Target, the C-terminal nickel-binding domain-containing protein of the NikR transcription factor family from Pyrodictium: MVVKTGVALPDHVYQQLLEVSRNMGYTSVSRAIRDAVELFIAFNRWWSHRGRVSGTLQLLAPKSNEALASSLQRLLSEYSDVVHSATLIIASPGYILYIIAVRGEGGRVKSLYKHLARLRGVLSIQAALLPSPEGGGASLAQPREDLRGERP

Starting design, a minibinder of 92 residues: MERRRFFRSKDGRVRAELREKDGKILQLSLNIKTEDGNELNLVYESEEDISLEDIIILLNRFLIVFKGRLSEEEKKRLKELAEEIKEYAERR

Folding the sequences together gives this model.
């Protein structure tokens, strides 16, 4: 069964959608919107995952931002239980890409992500996380019926 | 002419490599495997000669970012290796 619904978009958003859709080879705006919604859903599922996760947190910051280094040091120490490796790469002149490999309780990893995202001077942050299949007894994200309604 | 220069702490736990070509340093990498099993890396690849100033900045940045995850012995080994790298880069 297909649900049909309308959306209202600001003009500049719609124009950007059209441009991106053409560049990606879409022949239908409806298809581009559907794919975008599916990406939104998939990207946010790790946010609601219960149990253990593994993957990476990646952040980009200016090389010149020395205060960021001290903030990172404190966070990486505080979250040592879930941070198992890390790499600093010069992404381009003047910029450092921090690739932080994480594995552990999803709530702890989400907490680390939120703190990293709030750091002053972080230009971009991304998370690529997967539920741990085993996780030593941890459960994968599962649909749950909650009488308390929707939860984040 | 391409060469690779390796650096290793006395205990072998901190390792680094400089890759050189035609008198230019084009790559710096550094790795430490901590006593608690964590792996920390620095990687810099460049199409241009990596300056001594950048080497100093990056080695110091690496230490600052990861010092809370390093034992005192690991920090000592890292600082000693960093000085070897800096001396090598300075004399070339």
């Amino acid at each position: 069964m297909v649900v049909k619904t309308g959306v209202a978009l600001p003009d500049h958003v719609y124009q950007q959608l059209l441009e991106v859709s053409r560049n990606m080879g879409y022949t239908s705006v409806s298809r581009a919107i559907r794919d975008a919604v599916e990406l939104f859903i998939a990207f946010n599922r790790w946010w609601s995952h219960r149990g253990r996760v593994s993957g990476t947190l990646q952040l980009l910051a200016p090389k010149s931002n020395e205060a960021l280094a001290s903030s990172l040091q404190r966070l990486l120490s505080e979250y040592s239980d879930v941070v198992h490796s890390a790499t600093l790469i010069i992404a381009s002149p003047g910029y450092i890409l921090y690739i932080i490999a994480v594995r552990g309780e999803g709530g702890r990893v989400k907490s680390l992500y939120k703190h990293l995202a709030r750091l002053r001077g972080v230009l971009s942050i991304q998370a690529a996380l997967l539920p741990s299949p085993e996780g030593g007894g941890a459960s994968l994200a599962q649909p749950r019926e909650d009488l308390r309604g929707e939860r984040p | 002419m391409e060469r690779r220069r390796f650096f290793r702490s006395k205990d072998g736990r901190v390792r680094a490599e400089l890759r050189e070509k035609d008198g230019k340093i084009l790559q710096l990498s550094l790795n430490i495997k901590t006593e608690d099993g964590n792996e920390l890396n620095l990687v810099y690849e460049s199409e241009e000669d990596i300056s001594l100033e950048d080497i100093i900045i990056l080695l110091n940045r690496f230490l600052i970012v990861f010092k809370g995850r390093l034992s005192e012995e690991e920090k000592k080994r890292l600082k000693e290796l960093a000085e070897e790298i800096k001396e090598y880069a300075e004399r070339r």

The site on the target comprised a strand running from His84 to Ile90, a helical surface bearing Ala69, Ser70, Leu72, Gln73, Leu76, Ser77 and Ser80, and nearby residues including Lys63, Val83, Ile96 and Tyr98. The binder laid its fourth strand alongside the target strand, pairing backbone to backbone, and set its first helix against the adjoining surface. All structures and effects described here came from computation, and none was measured in an experiment.

## Variant 1: positions 40 and 43

With p.Leu40Val and p.Val43Asn, both in the binder's fourth strand, computed binding went down sharply from that of the starting design. Leu40 had only grazed target Ala86, while Val43 had formed backbone hydrogen bonds with target Leu88 and Ile90. The variant could not be placed reliably on the target. Asparagine favors strands less than valine does and may have weakened the pairing, but the two edits were not separated. Neither was kept.

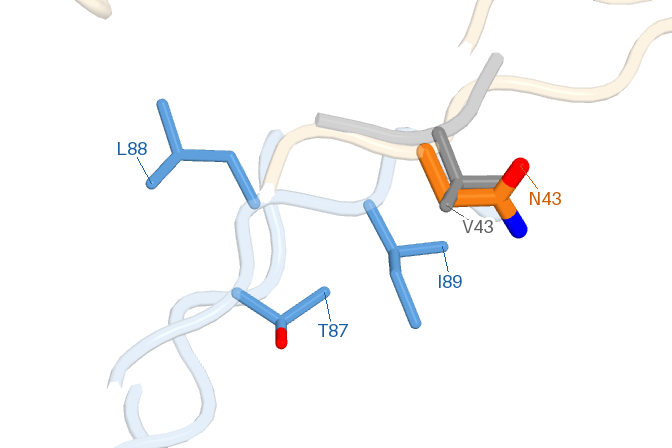
The p.Val43Asn edit near target Thr87, Leu88 and Ile89, with the old side chain gray, the new one orange and target residues blue. These views use one predicted model apiece and draw its polar contacts as dashes; some don't hold up in repeat predictions, and the text doesn't count them.

## Variant 2: position 64

The helix edit p.Ile64Arg made the design less likely to bind, by the model. Ile64 had rested against target Ala69. Arginine kept that contact and added a hydrogen bond to target Ser70, but farther along the helix, binder Arg69 lost its packing with target Leu76. The new polar contact may not have made up for that loss, and the starting design remained the best design so far.

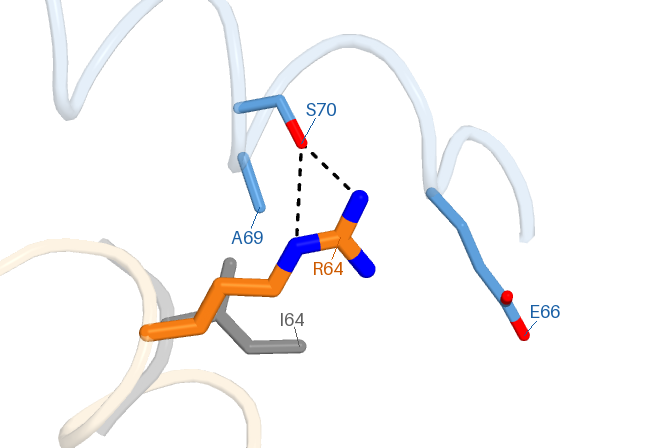
The p.Ile64Arg edit beside target Glu66, Ala69 and Ser70.

## Variant 3: position 54

Computed binding was essentially unchanged by p.Asp54Asn, in the binder's first helix. The salt bridge from Asp54 to target Lys63 became a neutral hydrogen bond, and binder Arg61 gained contact with target Ala69. A polar partner for the lysine seemed to serve about as well as a charged one. The edit was not carried forward.

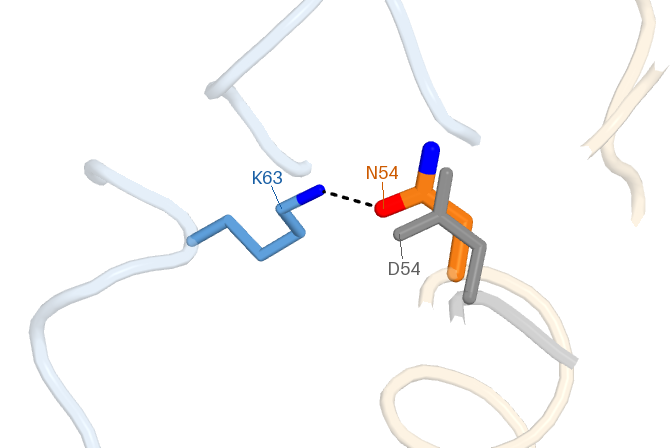
The p.Asp54Asn edit beside target Lys63.

## Variant 4: positions 42 and 69

Combining p.Leu42His in the strand with p.Arg69Leu in the helix made binding far less likely, by the model. Leu42 had lain against target Leu88. Arg69 had hydrogen-bonded to the backbone of target Leu76 and Val83, and had touched the side of the site formed by those residues and Ser80. No dependable binding arrangement emerged for the variant. Either the more polar residue at 42 or the lost hydrogen bonds at 69 could have been responsible, and both edits were discarded.

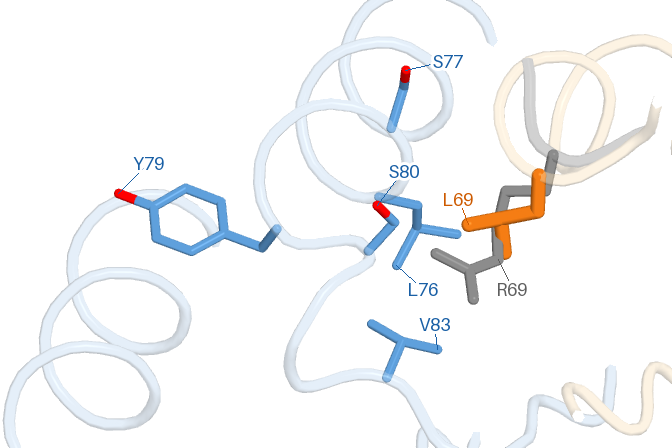
The p.Arg69Leu edit among target Leu76, Ser77, Tyr79, Ser80 and Val83.

## Variant 5: position 42

The single strand edit p.Leu42Lys sent computed binding steeply down. The contact between Leu42 and target Leu88 had joined two nonpolar side chains, and with lysine the model found no convincing complex. Burying a charge there would be costly, because it must give up its surrounding water. Together with the preceding histidine variant, this suggested that position 42 needed a hydrophobic residue, and leucine stayed.

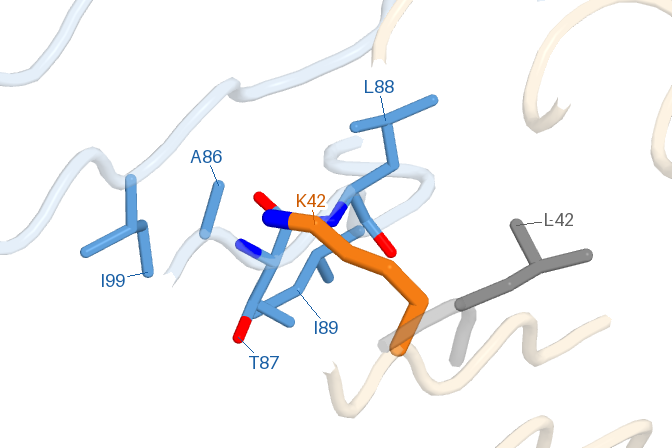
The p.Leu42Lys variant laid onto the earlier design's pose, with target Ala86, Thr87, Leu88, Ile89 and Ile99.

## Variant 6: position 41

Computed binding went down with p.Asn41Lys, in the middle of the binder's pairing strand. Asn41 had made backbone hydrogen bonds with target Ala86 and Leu88, and had both touched and hydrogen-bonded to target Thr87. Lysine preserved the backbone bonds and the packing but lost the bond to Thr87. The short amide was probably better placed to reach the threonine than a long, flexible amine, and it was retained.

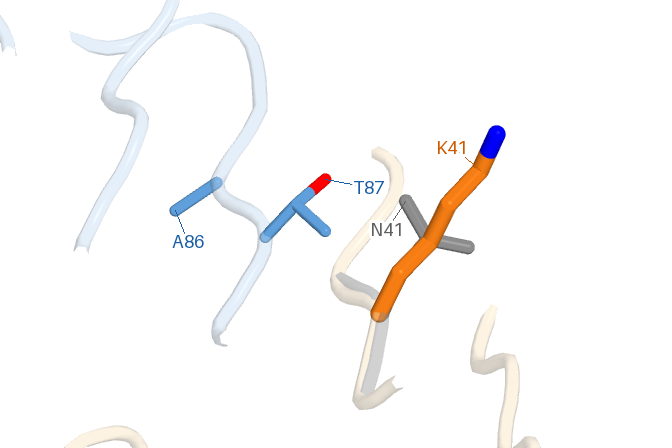
The p.Asn41Lys edit beside target Ala86 and Thr87.

## Variant 7: positions 65 and 68

A variant carrying the helix edits p.Val65His and p.Gly68Tyr was much less likely to bind, by the model. Val65 had sat against target Ala69, and the backbone of Gly68 had hydrogen-bonded to target Ser77. The position of the edited binder on the target was left uncertain. Two rings in place of small residues could have crowded the facing helices, although the share of each was unknown. Both edits were dropped.

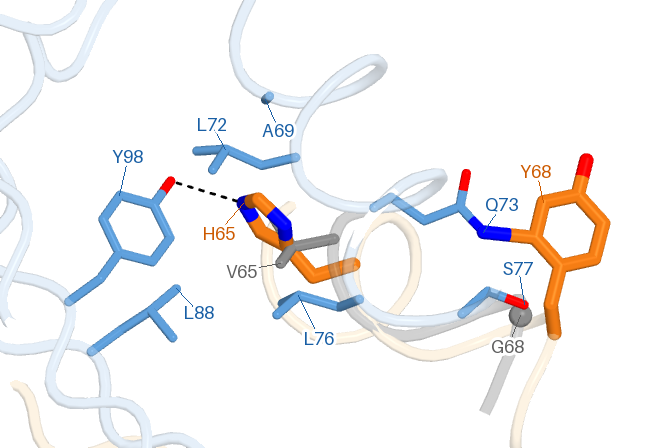
The p.Val65His and p.Gly68Tyr edits near target Ala69, Leu72, Gln73, Leu76, Ser77, Leu88 and Tyr98.

## Variant 8: position 38

With p.Asn38Ile, toward the start of the binder's fourth strand, computed binding went up. Both the old and the new side chain lay against target His84, while binder Arg69 lost its packing and backbone hydrogen bond with target Leu76. The contacts therefore did not explain the gain. Isoleucine's preference for strands and its larger nonpolar surface may have helped. This variant became the best design so far.

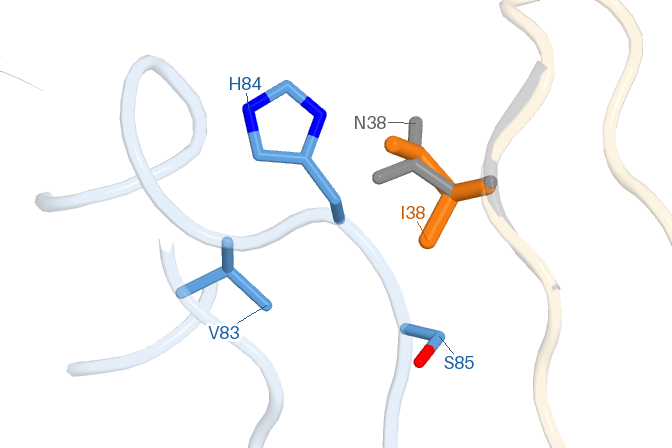
The p.Asn38Ile edit beside target Val83, His84 and Ser85.

## Variant 9: positions 41 and 57

Adding p.Asn41Tyr in the strand and p.Ile57Val in the helix brought computed binding far down. Tyr41 kept the backbone pairing and the contact with target Thr87 but, like lysine before it, made no hydrogen bond to that residue. Val57 still met target Lys63, as isoleucine had. The shared loss pointed toward position 41, though the smaller residue at 57 may also have contributed. Neither edit was adopted.

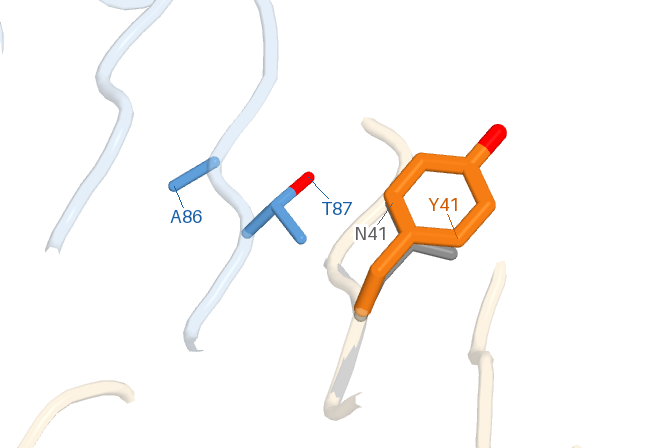
The p.Asn41Tyr edit beside target Ala86 and Thr87.

## Variant 10: position 69

The model made the design less likely to bind after the helix edit p.Arg69Lys. In the best design so far, Arg69 lay against target Ser80, whereas lysine only brushed target Leu76, Ser80 and Val83. Binder Arg61 gained contact with target Ile96, yet this did not offset the change. Since the positive charge was preserved, the fit of the side chain seemed to matter more than its charge. Arginine remained in place.

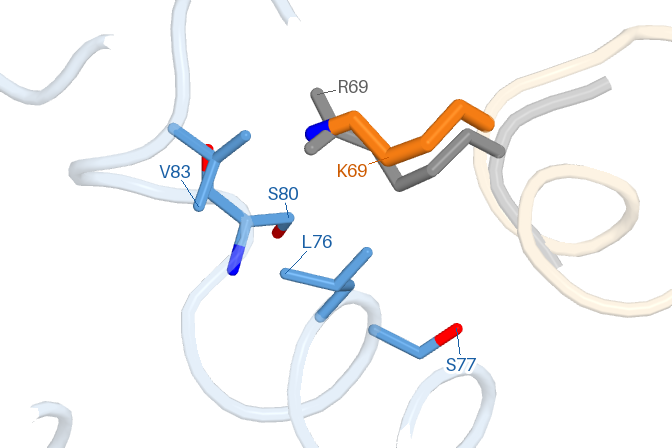
The p.Arg69Lys edit among target Leu76, Ser77, Ser80 and Val83.

## Variant 11: position 58

Computed binding went up when p.Leu58Ala was made in the binder's first helix. Leucine had pressed against target Ile90, which alanine scarcely reached, and binder Ile57 lost contact with target Lys63. In exchange, binder Glu45 formed a backbone hydrogen bond with target Ile90, extending the strand pairing, while binder Arg61 and Val65 gained contacts with target Ile96 and Leu88, respectively. Removing bulk may have let the binder settle closer. The best design so far now carried Ile38 and Ala58.

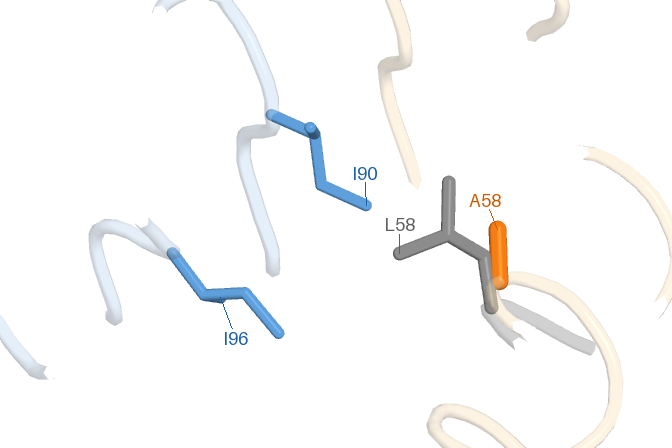
The p.Leu58Ala edit near target Ile90 and Ile96.

## Variant 12: position 65

On its own, the helix edit p.Val65His made the design far less likely to bind, by the model. Histidine kept valine's contacts with target Ala69 and Leu88, and it also touched and hydrogen-bonded to target Tyr98. The surrounding interface shifted, however. Some contacts appeared, but the salt bridge from binder Asp54 to target Lys63 was lost, as was the packing of binder Arg61 with target Ile96 and of binder Ile64 with target Ala69. A larger, polar ring probably fitted poorly in this mostly nonpolar space, so valine was kept.

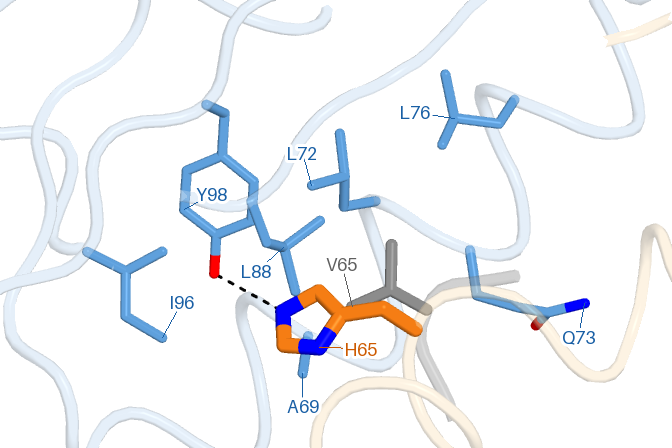
The p.Val65His edit among target Ala69, Leu72, Gln73, Leu76, Leu88, Ile96 and Tyr98.

## Variant 13: position 43

The strand edit p.Val43Ile left computed binding about where it had been. Isoleucine maintained the backbone hydrogen bonds with target Leu88 and Ile90 and added a contact with target Thr87. Both residues branch at the beta carbon and suit strands, which may have mattered more than the extra contact. The edit was not taken forward.

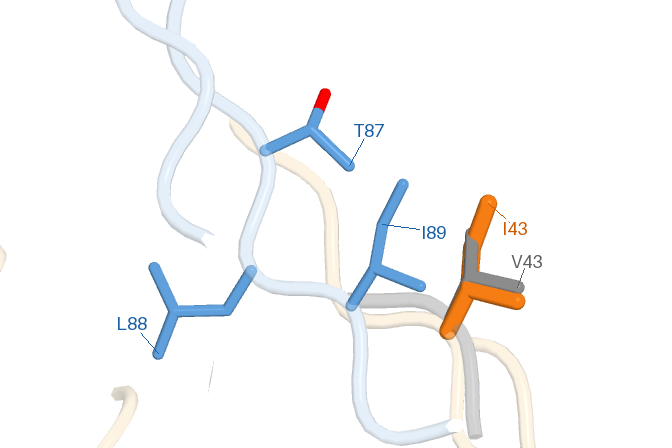
The p.Val43Ile edit beside target Thr87, Leu88 and Ile89.

## Variant 14: position 61

After p.Arg61Ala, in the binder's first helix, computed binding went down. Arginine had hydrogen-bonded to the backbone of target Lys63 and lain against target Ile96. Alanine made only glancing contact with target Leu88 and Ile96. Binder Val65 also lost contact with target Leu88, although binder Ile57 regained target Lys63. The long side chain apparently supplied both packing and a polar anchor, and it was retained.

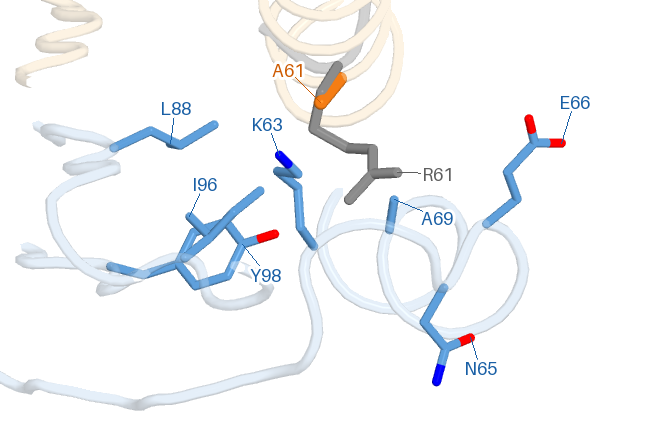
The p.Arg61Ala edit near target Lys63, Asn65, Glu66, Ala69, Leu88, Ile96 and Tyr98.

## Variant 15: position 64

Made in the design carrying Ile38 and Ala58, the helix edit p.Ile64Arg had no appreciable effect on computed binding. Arginine again touched target Ala69 and hydrogen-bonded to target Ser70, and now also bonded to the backbone of target Glu66. No contact was lost elsewhere, which might explain why it fared better than in variant 2. The best design so far did not change.

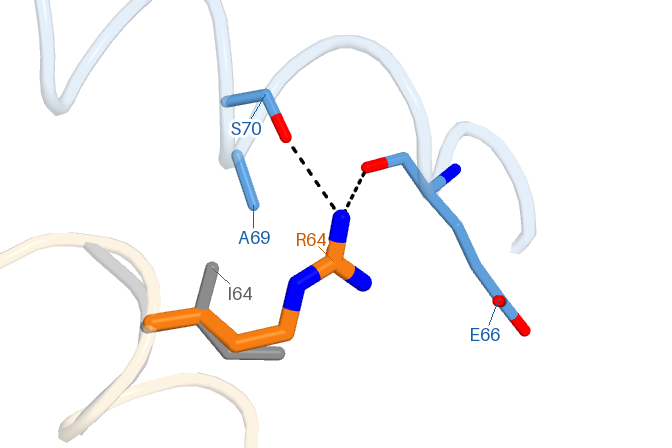
The p.Ile64Arg edit with target Glu66, Ala69 and Ser70.

## Variant 16: positions 39 and 69

The pair p.Glu39Pro, in the strand, and p.Arg69Val, in the helix, left the design about as likely to bind, by the model. Pro39 kept the backbone hydrogen bond with target Ala86, possible because proline can still accept one, and gained contact with target Ser85. Val69 only skimmed target Leu76, Ser77 and Ser80, giving up arginine's firmer contact with Ser80. Binder Ile57 gained target Lys63, and binder Ile38 lost target His84. Opposing effects may have cancelled, and neither edit was kept.

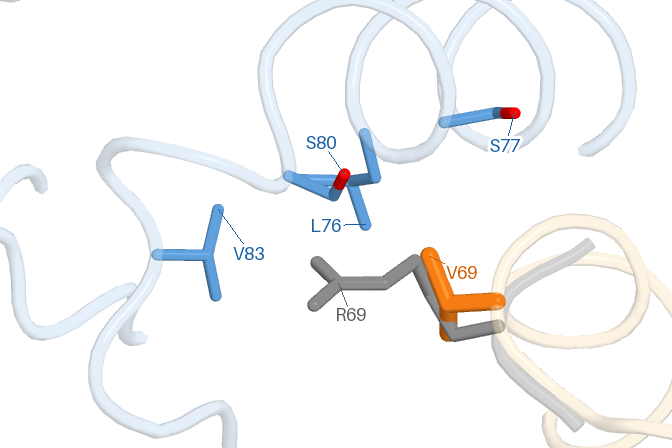
The p.Arg69Val edit near target Leu76, Ser77, Ser80 and Val83.

## Variant 17: positions 64 and 69

Together, the helix edits p.Ile64Arg and p.Arg69Leu made computed binding go up. Arg64 kept the contact with target Ala69 and bonded to target Ser70, while Leu69 lay against target Leu76 as well as Ser80. Binder Glu39 gained a backbone hydrogen bond with target His84, and binder Ile57 met target Lys63. Binder Val65 exchanged target Leu88 for Leu72, and binder Ile38 lost target His84.

Because p.Ile64Arg alone had been neutral in the same background, the gain probably came from leucine's nonpolar fit against target Leu76, or from the two edits acting jointly. This also suggested that p.Leu42His had been the main liability in variant 4. Both edits were kept.

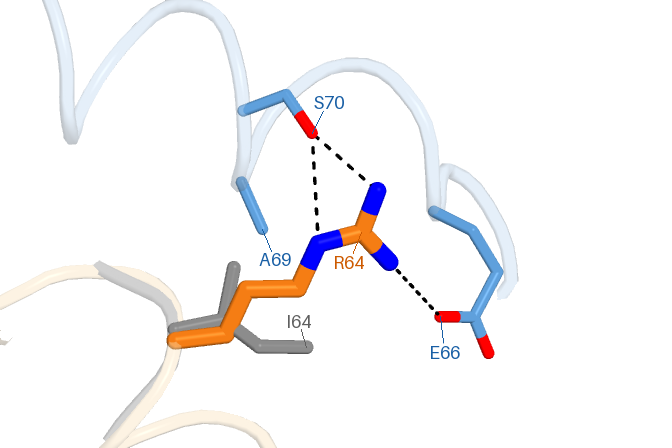
The p.Ile64Arg edit beside target Glu66, Ala69 and Ser70, with the old binder laid onto the new pose.

## The final design

Variant 17 was the best overall, carrying p.Asn38Ile, p.Leu58Ala, p.Ile64Arg and p.Arg69Leu. Its interface was modelled with confidence, and it was far more likely to bind than the starting design, by the model.

Final sequence: MERRRFFRSKDGRVRAELREKDGKILQLSLNIKTEDGIELNLVYESEEDISLEDIIIALNRFLRVFKGLLSEEEKKRLKELAEEIKEYAERR

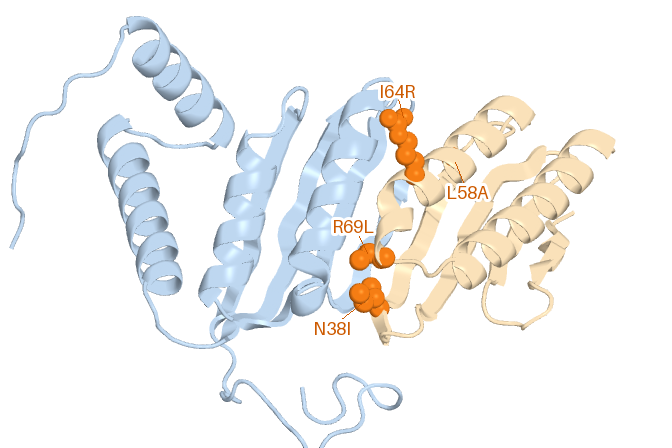
The whole final complex, with the target pale blue, the binder pale orange and side chains that differ from the start shown as orange spheres.

## What the target wanted from a binder

The predictions favored a strand whose backbone paired with target His84, Ala86, Leu88 and Ile90 through binder positions 39, 41, 43 and 45. Along it, they favored isoleucine at 38, asparagine at 41 to bond with target Thr87, leucine at 42, and valine or isoleucine at 43.

On the binder's helix, they favored a small residue at 58, arginine at 61 to reach target Lys63 and Ile96, and a compact nonpolar residue at 65. Leucine at 69, facing target Leu76, did best when paired with arginine at 64, which gave no gain alone. Either aspartate or asparagine served at 54. Phe66 lay against target Leu76, Ala86 and Leu88 but was never varied.

The changes to avoid, by the model, were a charge at 42, loss of the hydrogen bond from 41, histidine at 65, truncation at 61 and lysine at 69. Additional contacts did not reliably raise predicted binding, and a side chain seemed most useful when it fitted without displacing its neighbors.